# Side-chain changes in a nanobody directed at ClpS

The starting design was a nanobody modelled against the ATP-dependent Clp protease adapter protein ClpS. All structures and outcomes here came from computation, not from experiment.

Target sequence: MSTKVLDKPSVVEKTSTIRKPAPRYRVLLHNDDFNSMEYVVQTLMKTVAGLTQPQAVSIMMEAHNSGIALVITCALEHAEFYCETLCNHGLTSTIEPDE

Starting nanobody: QVKLQESGGGLVQPGESLTLSCAVSVRDFNIGIMGWYRQAPGKQREMVASIYYDGRTKYLDSVKGRFTVSRDNTKNTVKLQMNSLKPEDTAIYYCNAQVRRRGPRYNYWGQGTQVTVSS

The predicted pose of the binder on its target:
């Protein structure tokens, strides 16, 4: 079965055919030998709005098992805030460009 | 601009040794943490060894006693001495540097170097 999608008007896309993507950044959590797993989970939840406990546990376990875990991908200003806040609470966090 | 260049990978037999080296090009910054991660096909990237500016080290449990990480803070190089290599050590090894820039700590990666331990 063939399905055809009607082409949308491309006037806007044509006027921005060489467009720069908005920069996004990954916020990373690195393994930590000093803080308890519970503290790490609580700190993640307090720092990153909307992060659920199962998500925070998953992030903490990945950092523990692999040494590094993705916390969230977001705009640079937010990524810098999250990274600094996690570090101020004694965790090891870094940021890097997404892609 | 921060650039990382790995070298020293290759094909070896079980029980043999390799030394990986990474030169980190950076001006006017201290590199707080340098290290080595690895990724085998179909698996997540995992930390193998990391070393702080002050010389503290961390190791993946399965490599403790076999691998040794060291750094030269003057040259901004990090090395990984890999002894008693096993087929399960086969992976692409990535150099990693964590650099503080006016507040947040930025994470940088090299392009990777292949280590293959024949089974």
């Amino acid at each position: 079965m063939s399905t055809k999608v009607l082409d949308k008007p491309s006037v806007v896309e044509k006027t921005s055919t060489i467009r720069k993507p908005a920069p996004r950044y990954r916020v990373l959590l690195h393994n930590d030998d000093f803080n308890s797993m519970e503290y790490v989970v609580q700190t993640l939840m307090k720092t990153v709005a909307g992060l659920t406990q199962p998500q925070a546990v998953s992030i903490m376990m990945e950092a523990h098992n692999s040494g590094i875990a993705l916390v969230i991908t977001c705009a640079l200003e937010h990524a810098e805030f999250y990274c600094e806040t996690l570090c101020n609470h004694g965790l090891t966090s870094t940021i890097e460009p997404d892609e | 601009q921060v650039k990382l260049q790995e070298s020293g990978g290759g094909l070896v037999q079980p029980g043999e040794s390799l030394t990986l080296s990474c030169a980190v090009s950076v001006r006017d910054f201290n590199i707080g943490i340098m290290g080595w991660y690895r990724q085998a096909p179909g698996k997540q990237r995992e930390m193998v060894a990391s070393i702080y500016y002050d010389g503290r080290t961390k190791y993946l449990d399965s490599v403790k006693g076999r691998f040794t990480v060291s750094r030269d803070n003057t040259k901004n190089t990090v090395k990984l001495q890999m002894n008693s290599l096993k087929p399960e050590d086969t992976a692409i090894y990535y150099c990693n540097a964590q650099v503080r820039r006016r507040g947040p700590r930025y994470n940088y990666w090299g392009q990777g170097t292949q280590v293959t331990v024949s089974s």

Numbering is sequential along each chain, not by antibody convention, and residues are the nanobody's unless assigned to the target.

The CDR3 loop lay along a target strand, with Arg105 and Asn107 making backbone hydrogen bonds to ClpS Ile95. Pro104 and Tyr106 reached the helix carrying ClpS Glu80. Framework residues, including Tyr37, Met47 and Trp109, met a patch around ClpS Ser66 and Ile68.

## 1. Positions 103 and 105

Aspartate replaced both Gly103, which grazed ClpS Glu84, and Arg105, which rested on ClpS Thr94. The variant ranked far worse and could not be placed reliably. Added negative charge may have been unfavorable near the target's glutamates.

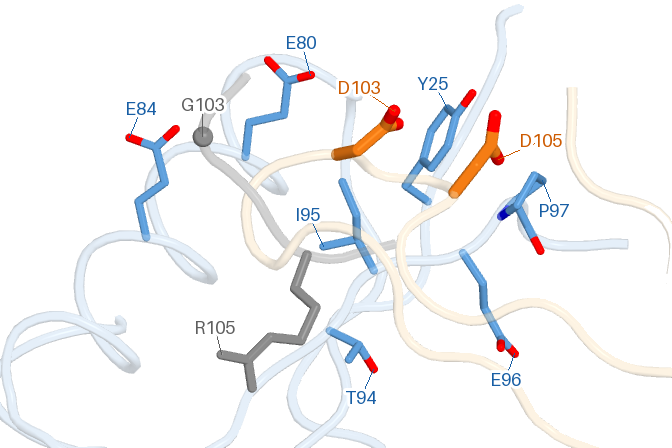
Asp103 and Asp105 overlaid on the baseline pose near ClpS Glu84 and Thr94, with old side chains gray, new ones orange and target residues blue. These views use one predicted model apiece and draw its polar contacts as dashes; some don't hold up in repeat predictions, and the text doesn't count them.

## 2. Position 105

Serine in place of Arg105 shortened the side chain lying against ClpS Thr94. Predicted binding was greatly reduced. The binding geometry became uncertain, and the contacts did not explain why.

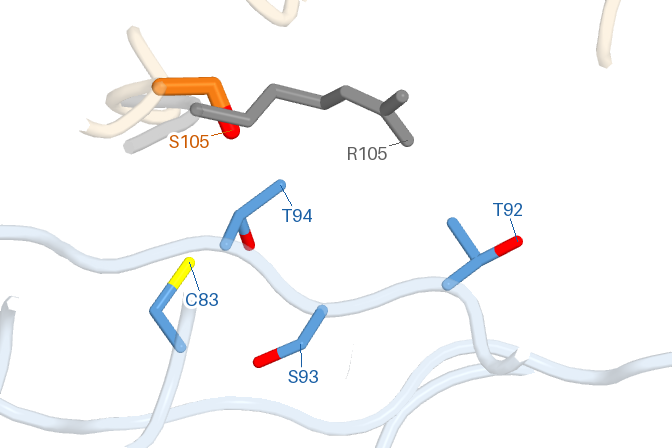
Serine for Arg105, overlaid on the baseline pose beside ClpS Thr94.

## 3. Positions 33 and 106

Proline replaced CDR1's Ile33, which brushed ClpS Thr92, and leucine replaced Tyr106, which hydrogen-bonded to ClpS Glu80 and lay against ClpS Ile95. The pair was predicted to be very harmful, leaving no dependable placement. Leucine cannot make that hydrogen bond, but proline could also have distorted CDR1.

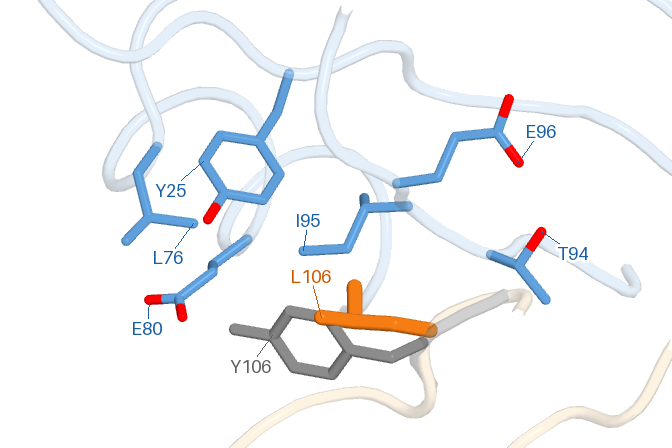
Leucine for Tyr106, overlaid on the baseline pose near ClpS Glu80 and Ile95.

## 4. Position 106

Asparagine in place of Tyr106, the partner of ClpS Glu80 and Ile95, was the only change. It ranked far worse, with no clear interface. Although polar, asparagine was probably too short to serve both partners.

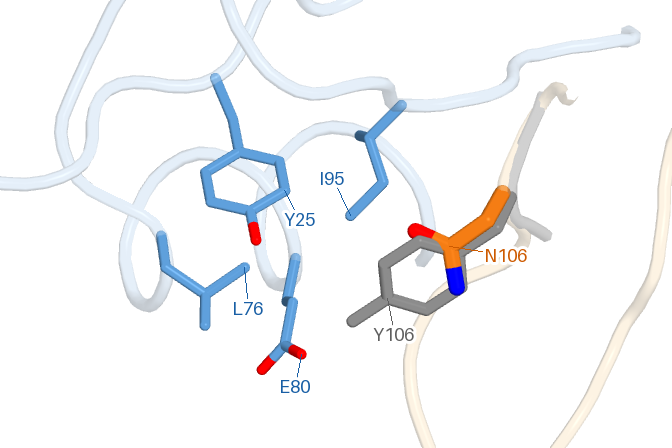
Asparagine for Tyr106, overlaid on the baseline pose near ClpS Glu80 and Ile95.

## 5. Positions 104 and 107

Isoleucine replaced Pro104, which contacted ClpS Glu80, Glu84 and Ile95. Serine replaced Asn107, which touched ClpS Leu28 and Thr94 and hydrogen-bonded to ClpS Glu96. Predicted binding improved, and this variant became the baseline.

Ile104 kept proline's partners, while Ser107 retained the backbone pairing but lost ClpS Leu28 and Glu96. Isoleucine may have fitted better between helix and strand, though neither change was tested alone.

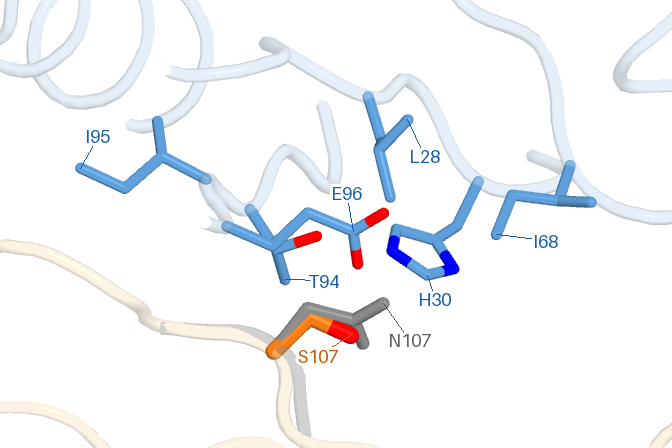
Serine for Asn107 near ClpS Leu28, Thr94 and Glu96.

## 6. Positions 56 and 105

Glycine replaced CDR2's Arg56, which had no consistent contact. Proline replaced Arg105, which now also hydrogen-bonded to the backbone of ClpS Ser93. Predicted binding fell sharply, and the orientation was unresolved. Proline lacks a backbone NH, so it plausibly disrupted pairing with ClpS Ile95.

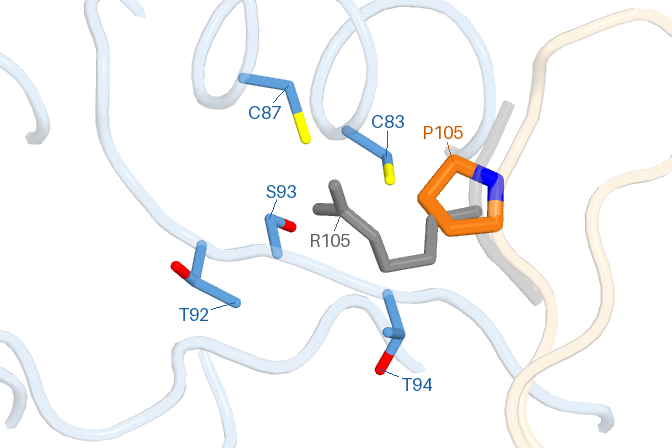
Proline for Arg105 beside ClpS Ser93 and Thr94.

## 7. Positions 105 and 106

This variant had tyrosine in place of Arg105, on the target strand, and phenylalanine in place of Tyr106, beside ClpS Glu80. It ranked worse and lacked a trustworthy pose. Losing the hydroxyl that bonded to that glutamate may have mattered, as may the new ring at 105.

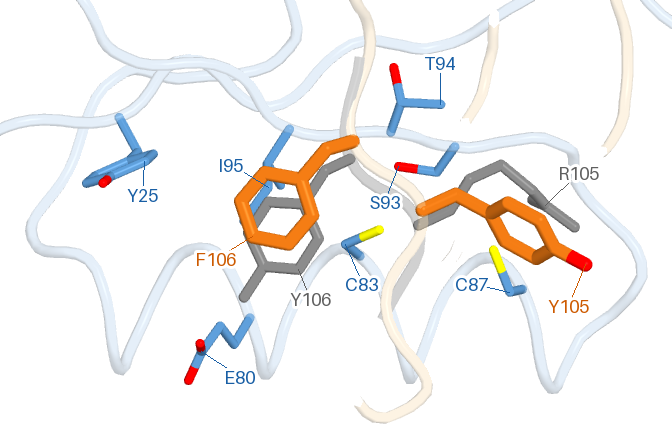
Tyr105 and Phe106 introduced near ClpS Glu80, Thr94 and Ile95.

## 8. Position 106

Lysine went in place of Tyr106, which bridged ClpS Glu80 and Ile95. The change was predicted to be strongly harmful, and no reliable contacts emerged. A charge complementary to glutamate apparently could not substitute for a rigid ring bearing a hydroxyl.

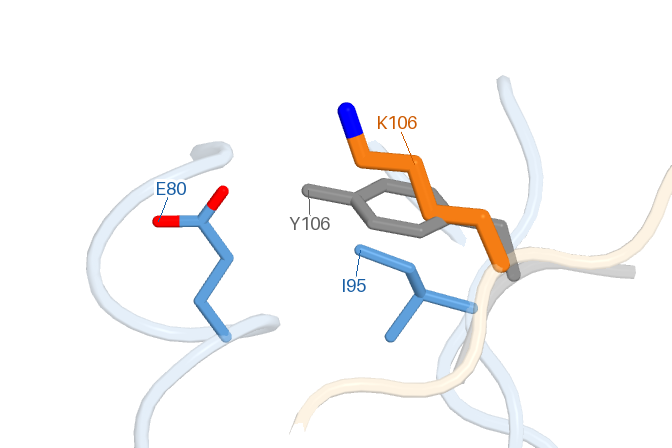
Lysine for Tyr106 near ClpS Glu80 and Ile95.

## 9. Positions 104 and 105

Asparagine replaced Ile104, against the target helix, and glycine replaced Arg105, against the strand. Predicted binding was reduced, with the placement left in doubt. Asparagine offers less nonpolar surface and glycine loosens the backbone, so either could have unsettled the loop.

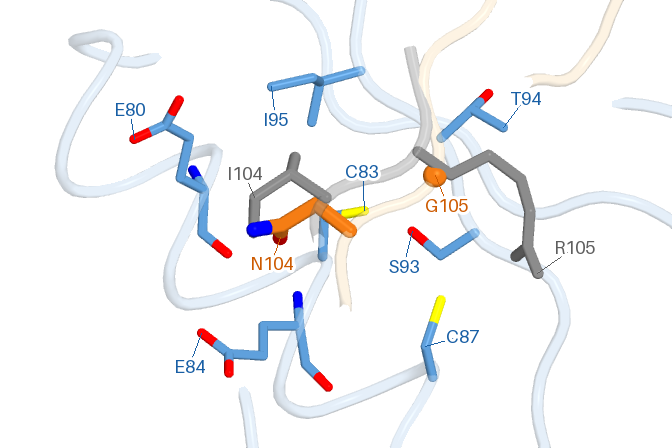
Asn104 and Gly105 introduced near ClpS Glu84, Thr94 and Ile95.

## 10. Positions 56, 58, 106 and 107

In CDR2, lysine replaced the unengaged Arg56, and serine replaced Lys58, which bonded to the ClpS Asn31 backbone and formed a salt bridge with ClpS Asp33. Asparagine replaced Tyr106 and threonine replaced Ser107, both beside ClpS Ile95. The variant ranked far worse, without a credible pose. Asn106 had already been damaging alone and may have been enough to explain this.

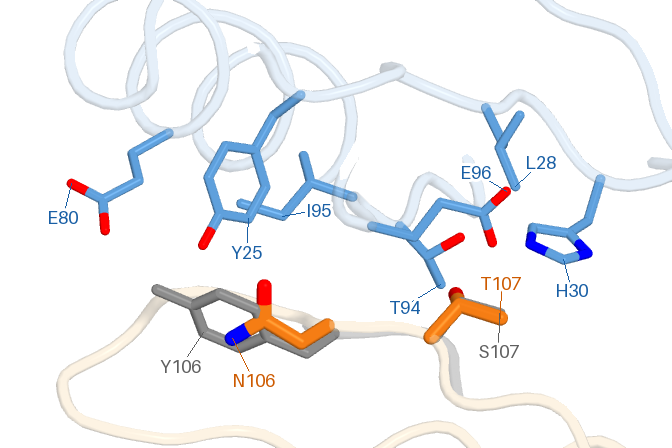
Asn106 and Thr107 overlaid on the baseline pose near ClpS Glu80 and Thr94.

## 11. Positions 33, 98, 106 and 107

Glutamate replaced CDR3's Gln98 and Ser107, both touching ClpS Thr94. Tyrosine replaced Ile33, now without a steady partner, and phenylalanine replaced Tyr106, the donor to ClpS Glu80. Predicted binding was much reduced, and the interface was poorly defined. Added acids near ClpS Glu96 and the missing hydroxyl were both plausible causes.

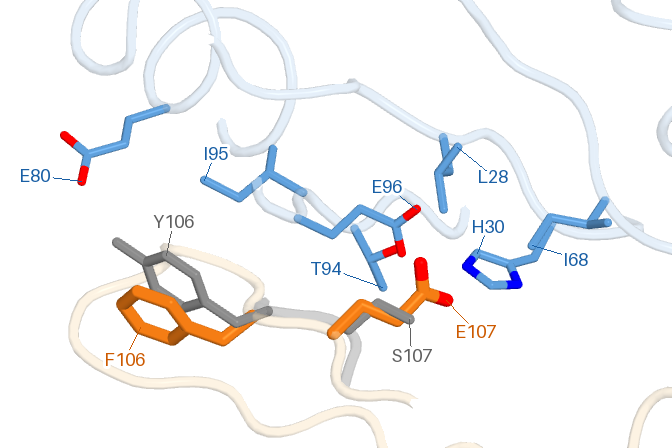
Phe106 and Glu107 overlaid on the baseline pose near ClpS Glu80 and Glu96.

## 12. Position 104

Leucine went in place of Ile104, which nestled against ClpS Glu80, Glu84 and Ile95. This variant ranked far worse and could not be positioned with confidence. Because the two residues are isomers, shape or backbone preference probably mattered beyond hydrophobicity.

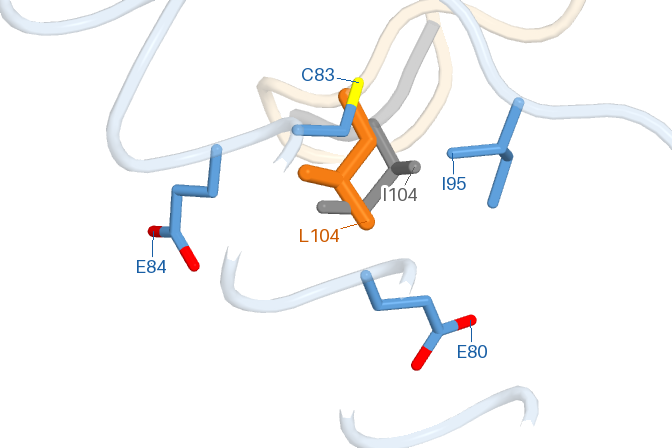
Leucine for Ile104 among ClpS Glu80, Glu84 and Ile95.

## 13. Position 105

Serine was again put in place of Arg105, which touched ClpS Thr94 and bonded to the ClpS Ser93 backbone. The change was predicted to be helpful and joined the baseline.

Ser105 lost that bond but kept its contact with ClpS Thr94 and its backbone pairing. Gln98 gained packing against ClpS His30, and Ser107 a hydrogen bond to ClpS Thr94, suggesting that the loop had settled differently. The same change had ranked far worse between Pro104 and Asn107, so its effect appeared to depend on its neighbors.

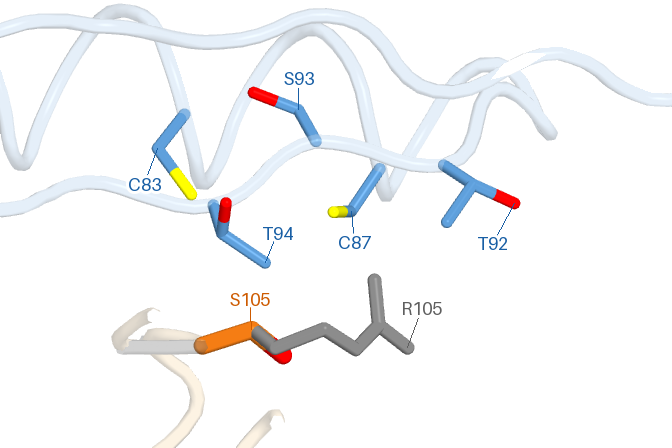
Serine for Arg105 beside ClpS Ser93 and Thr94.

## 14. Positions 58, 102, 107 and 108

Asparagine replaced both Lys58, bonded to the ClpS Asn31 backbone, and Ser107, bonded to ClpS Thr94. Glycine replaced Arg102 and phenylalanine replaced Tyr108, two CDR3 residues without lasting target contacts. The variant ranked better, and all four changes were carried forward.

Asn107 gave up serine's bond but regained packing against ClpS Leu28 and a hydrogen bond to ClpS Glu96. Asn58 only grazed ClpS Asp33, and positions 102 and 108 stayed unengaged. Tyr37 lost its bond to ClpS His30, and Glu46 its contact with ClpS Ser66. The longer reach of Asn107 may have helped, but its contribution was not isolated.

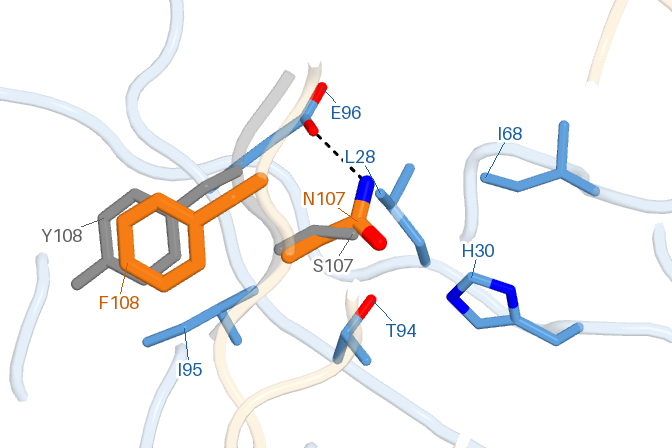
Asn107 and Phe108 introduced, with ClpS Leu28, Thr94 and Glu96 shown.

## 15. Positions 104 and 107

Tyrosine replaced Ile104, against the target helix, and arginine replaced Asn107, against ClpS Leu28 and Glu96. Predicted binding dropped steeply, and no convincing arrangement remained. Either larger side chain could have crowded the loop away from the strand.

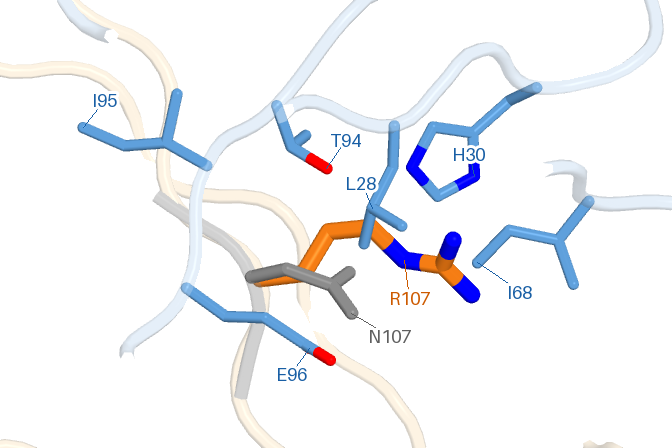
Arginine for Asn107, overlaid on the baseline pose near ClpS Leu28 and Glu96.

## 16. Positions 103 to 106

Serine replaced Gly103 and phenylalanine replaced Ile104, both by ClpS Glu84. Threonine replaced Ser105, on ClpS Thr94, and serine replaced Tyr106, bonded to ClpS Glu80. Together they were predicted to be severely harmful, leaving the pose uncertain. Given the earlier single changes, losing Ile104 and Tyr106 probably contributed.

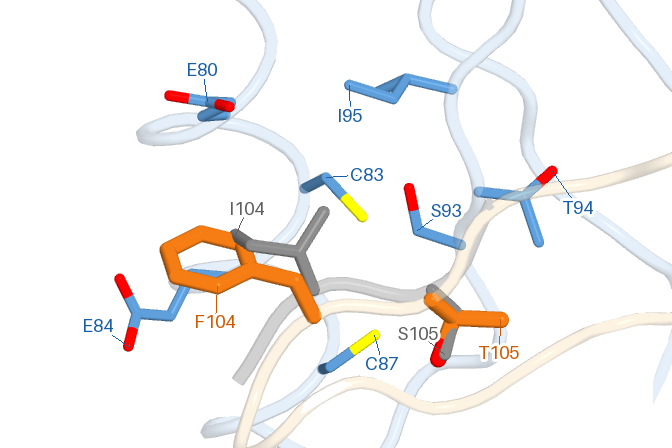
Phe104 and Thr105 overlaid on the baseline pose near ClpS Glu84 and Thr94.

## 17. Positions 52 and 56

In CDR2, tryptophan replaced Tyr52, which skimmed ClpS Phe34, and leucine replaced Arg56, which by now lay against that ring. The variant ranked worse. Trp52 packed against ClpS Phe34 while Leu56 hardly reached it, so the contact gained may not have repaid the one weakened.

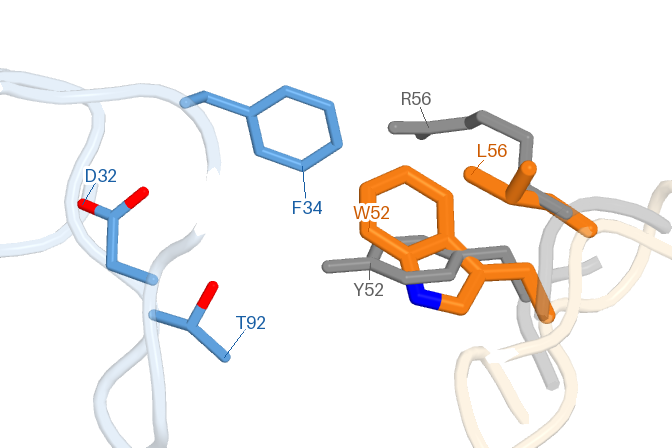
Trp52 and Leu56 introduced near ClpS Phe34.

## The final design and what ClpS favors

Variant 14 was the best design and ranked far better than the start, although confidence in its predicted interface was only moderate. It differed from the start by Asn58, Gly102, Ile104, Ser105 and Phe108.

Final nanobody: QVKLQESGGGLVQPGESLTLSCAVSVRDFNIGIMGWYRQAPGKQREMVASIYYDGRTNYLDSVKGRFTVSRDNTKNTVKLQMNSLKPEDTAIYYCNAQVRRGGISYNFWGQGTQVTVSS

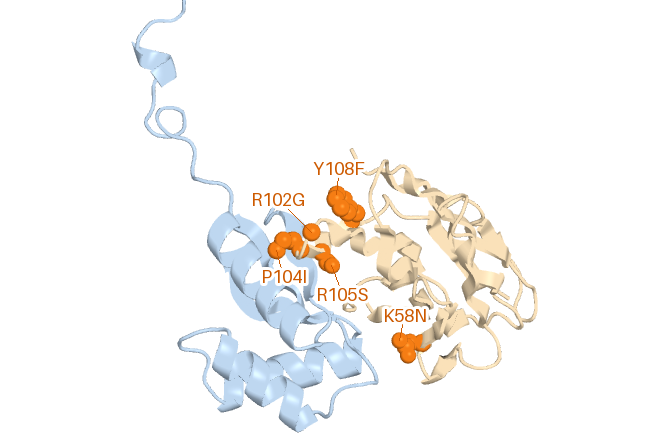
The final complex, with ClpS pale blue, the nanobody pale orange and side chains that differ from the start as orange spheres.

The predictions favored a CDR3 paired with ClpS Ile95 through the backbones of residues 105 and 107. Against the adjacent helix, they preferred isoleucine at 104 and tyrosine at 106, whose ring met ClpS Ile95 while it hydrogen-bonded to ClpS Glu80. Serine suited 105 in designs carrying Ile104, and compact polar asparagine or serine suited 107. Support came from Gln98 on ClpS His30 and Thr94, Tyr37 and Trp109 on ClpS Ile68, the Met47 backbone on ClpS Ser66, and the long Arg56 side chain on ClpS Phe34.

The predictions disfavored every variant lacking Tyr106, and even leucine at 104. On the weaker evidence of combined changes, they also argued against added acids in CDR3, proline or glycine at 105, aromatic rings at 104 and arginine at 107.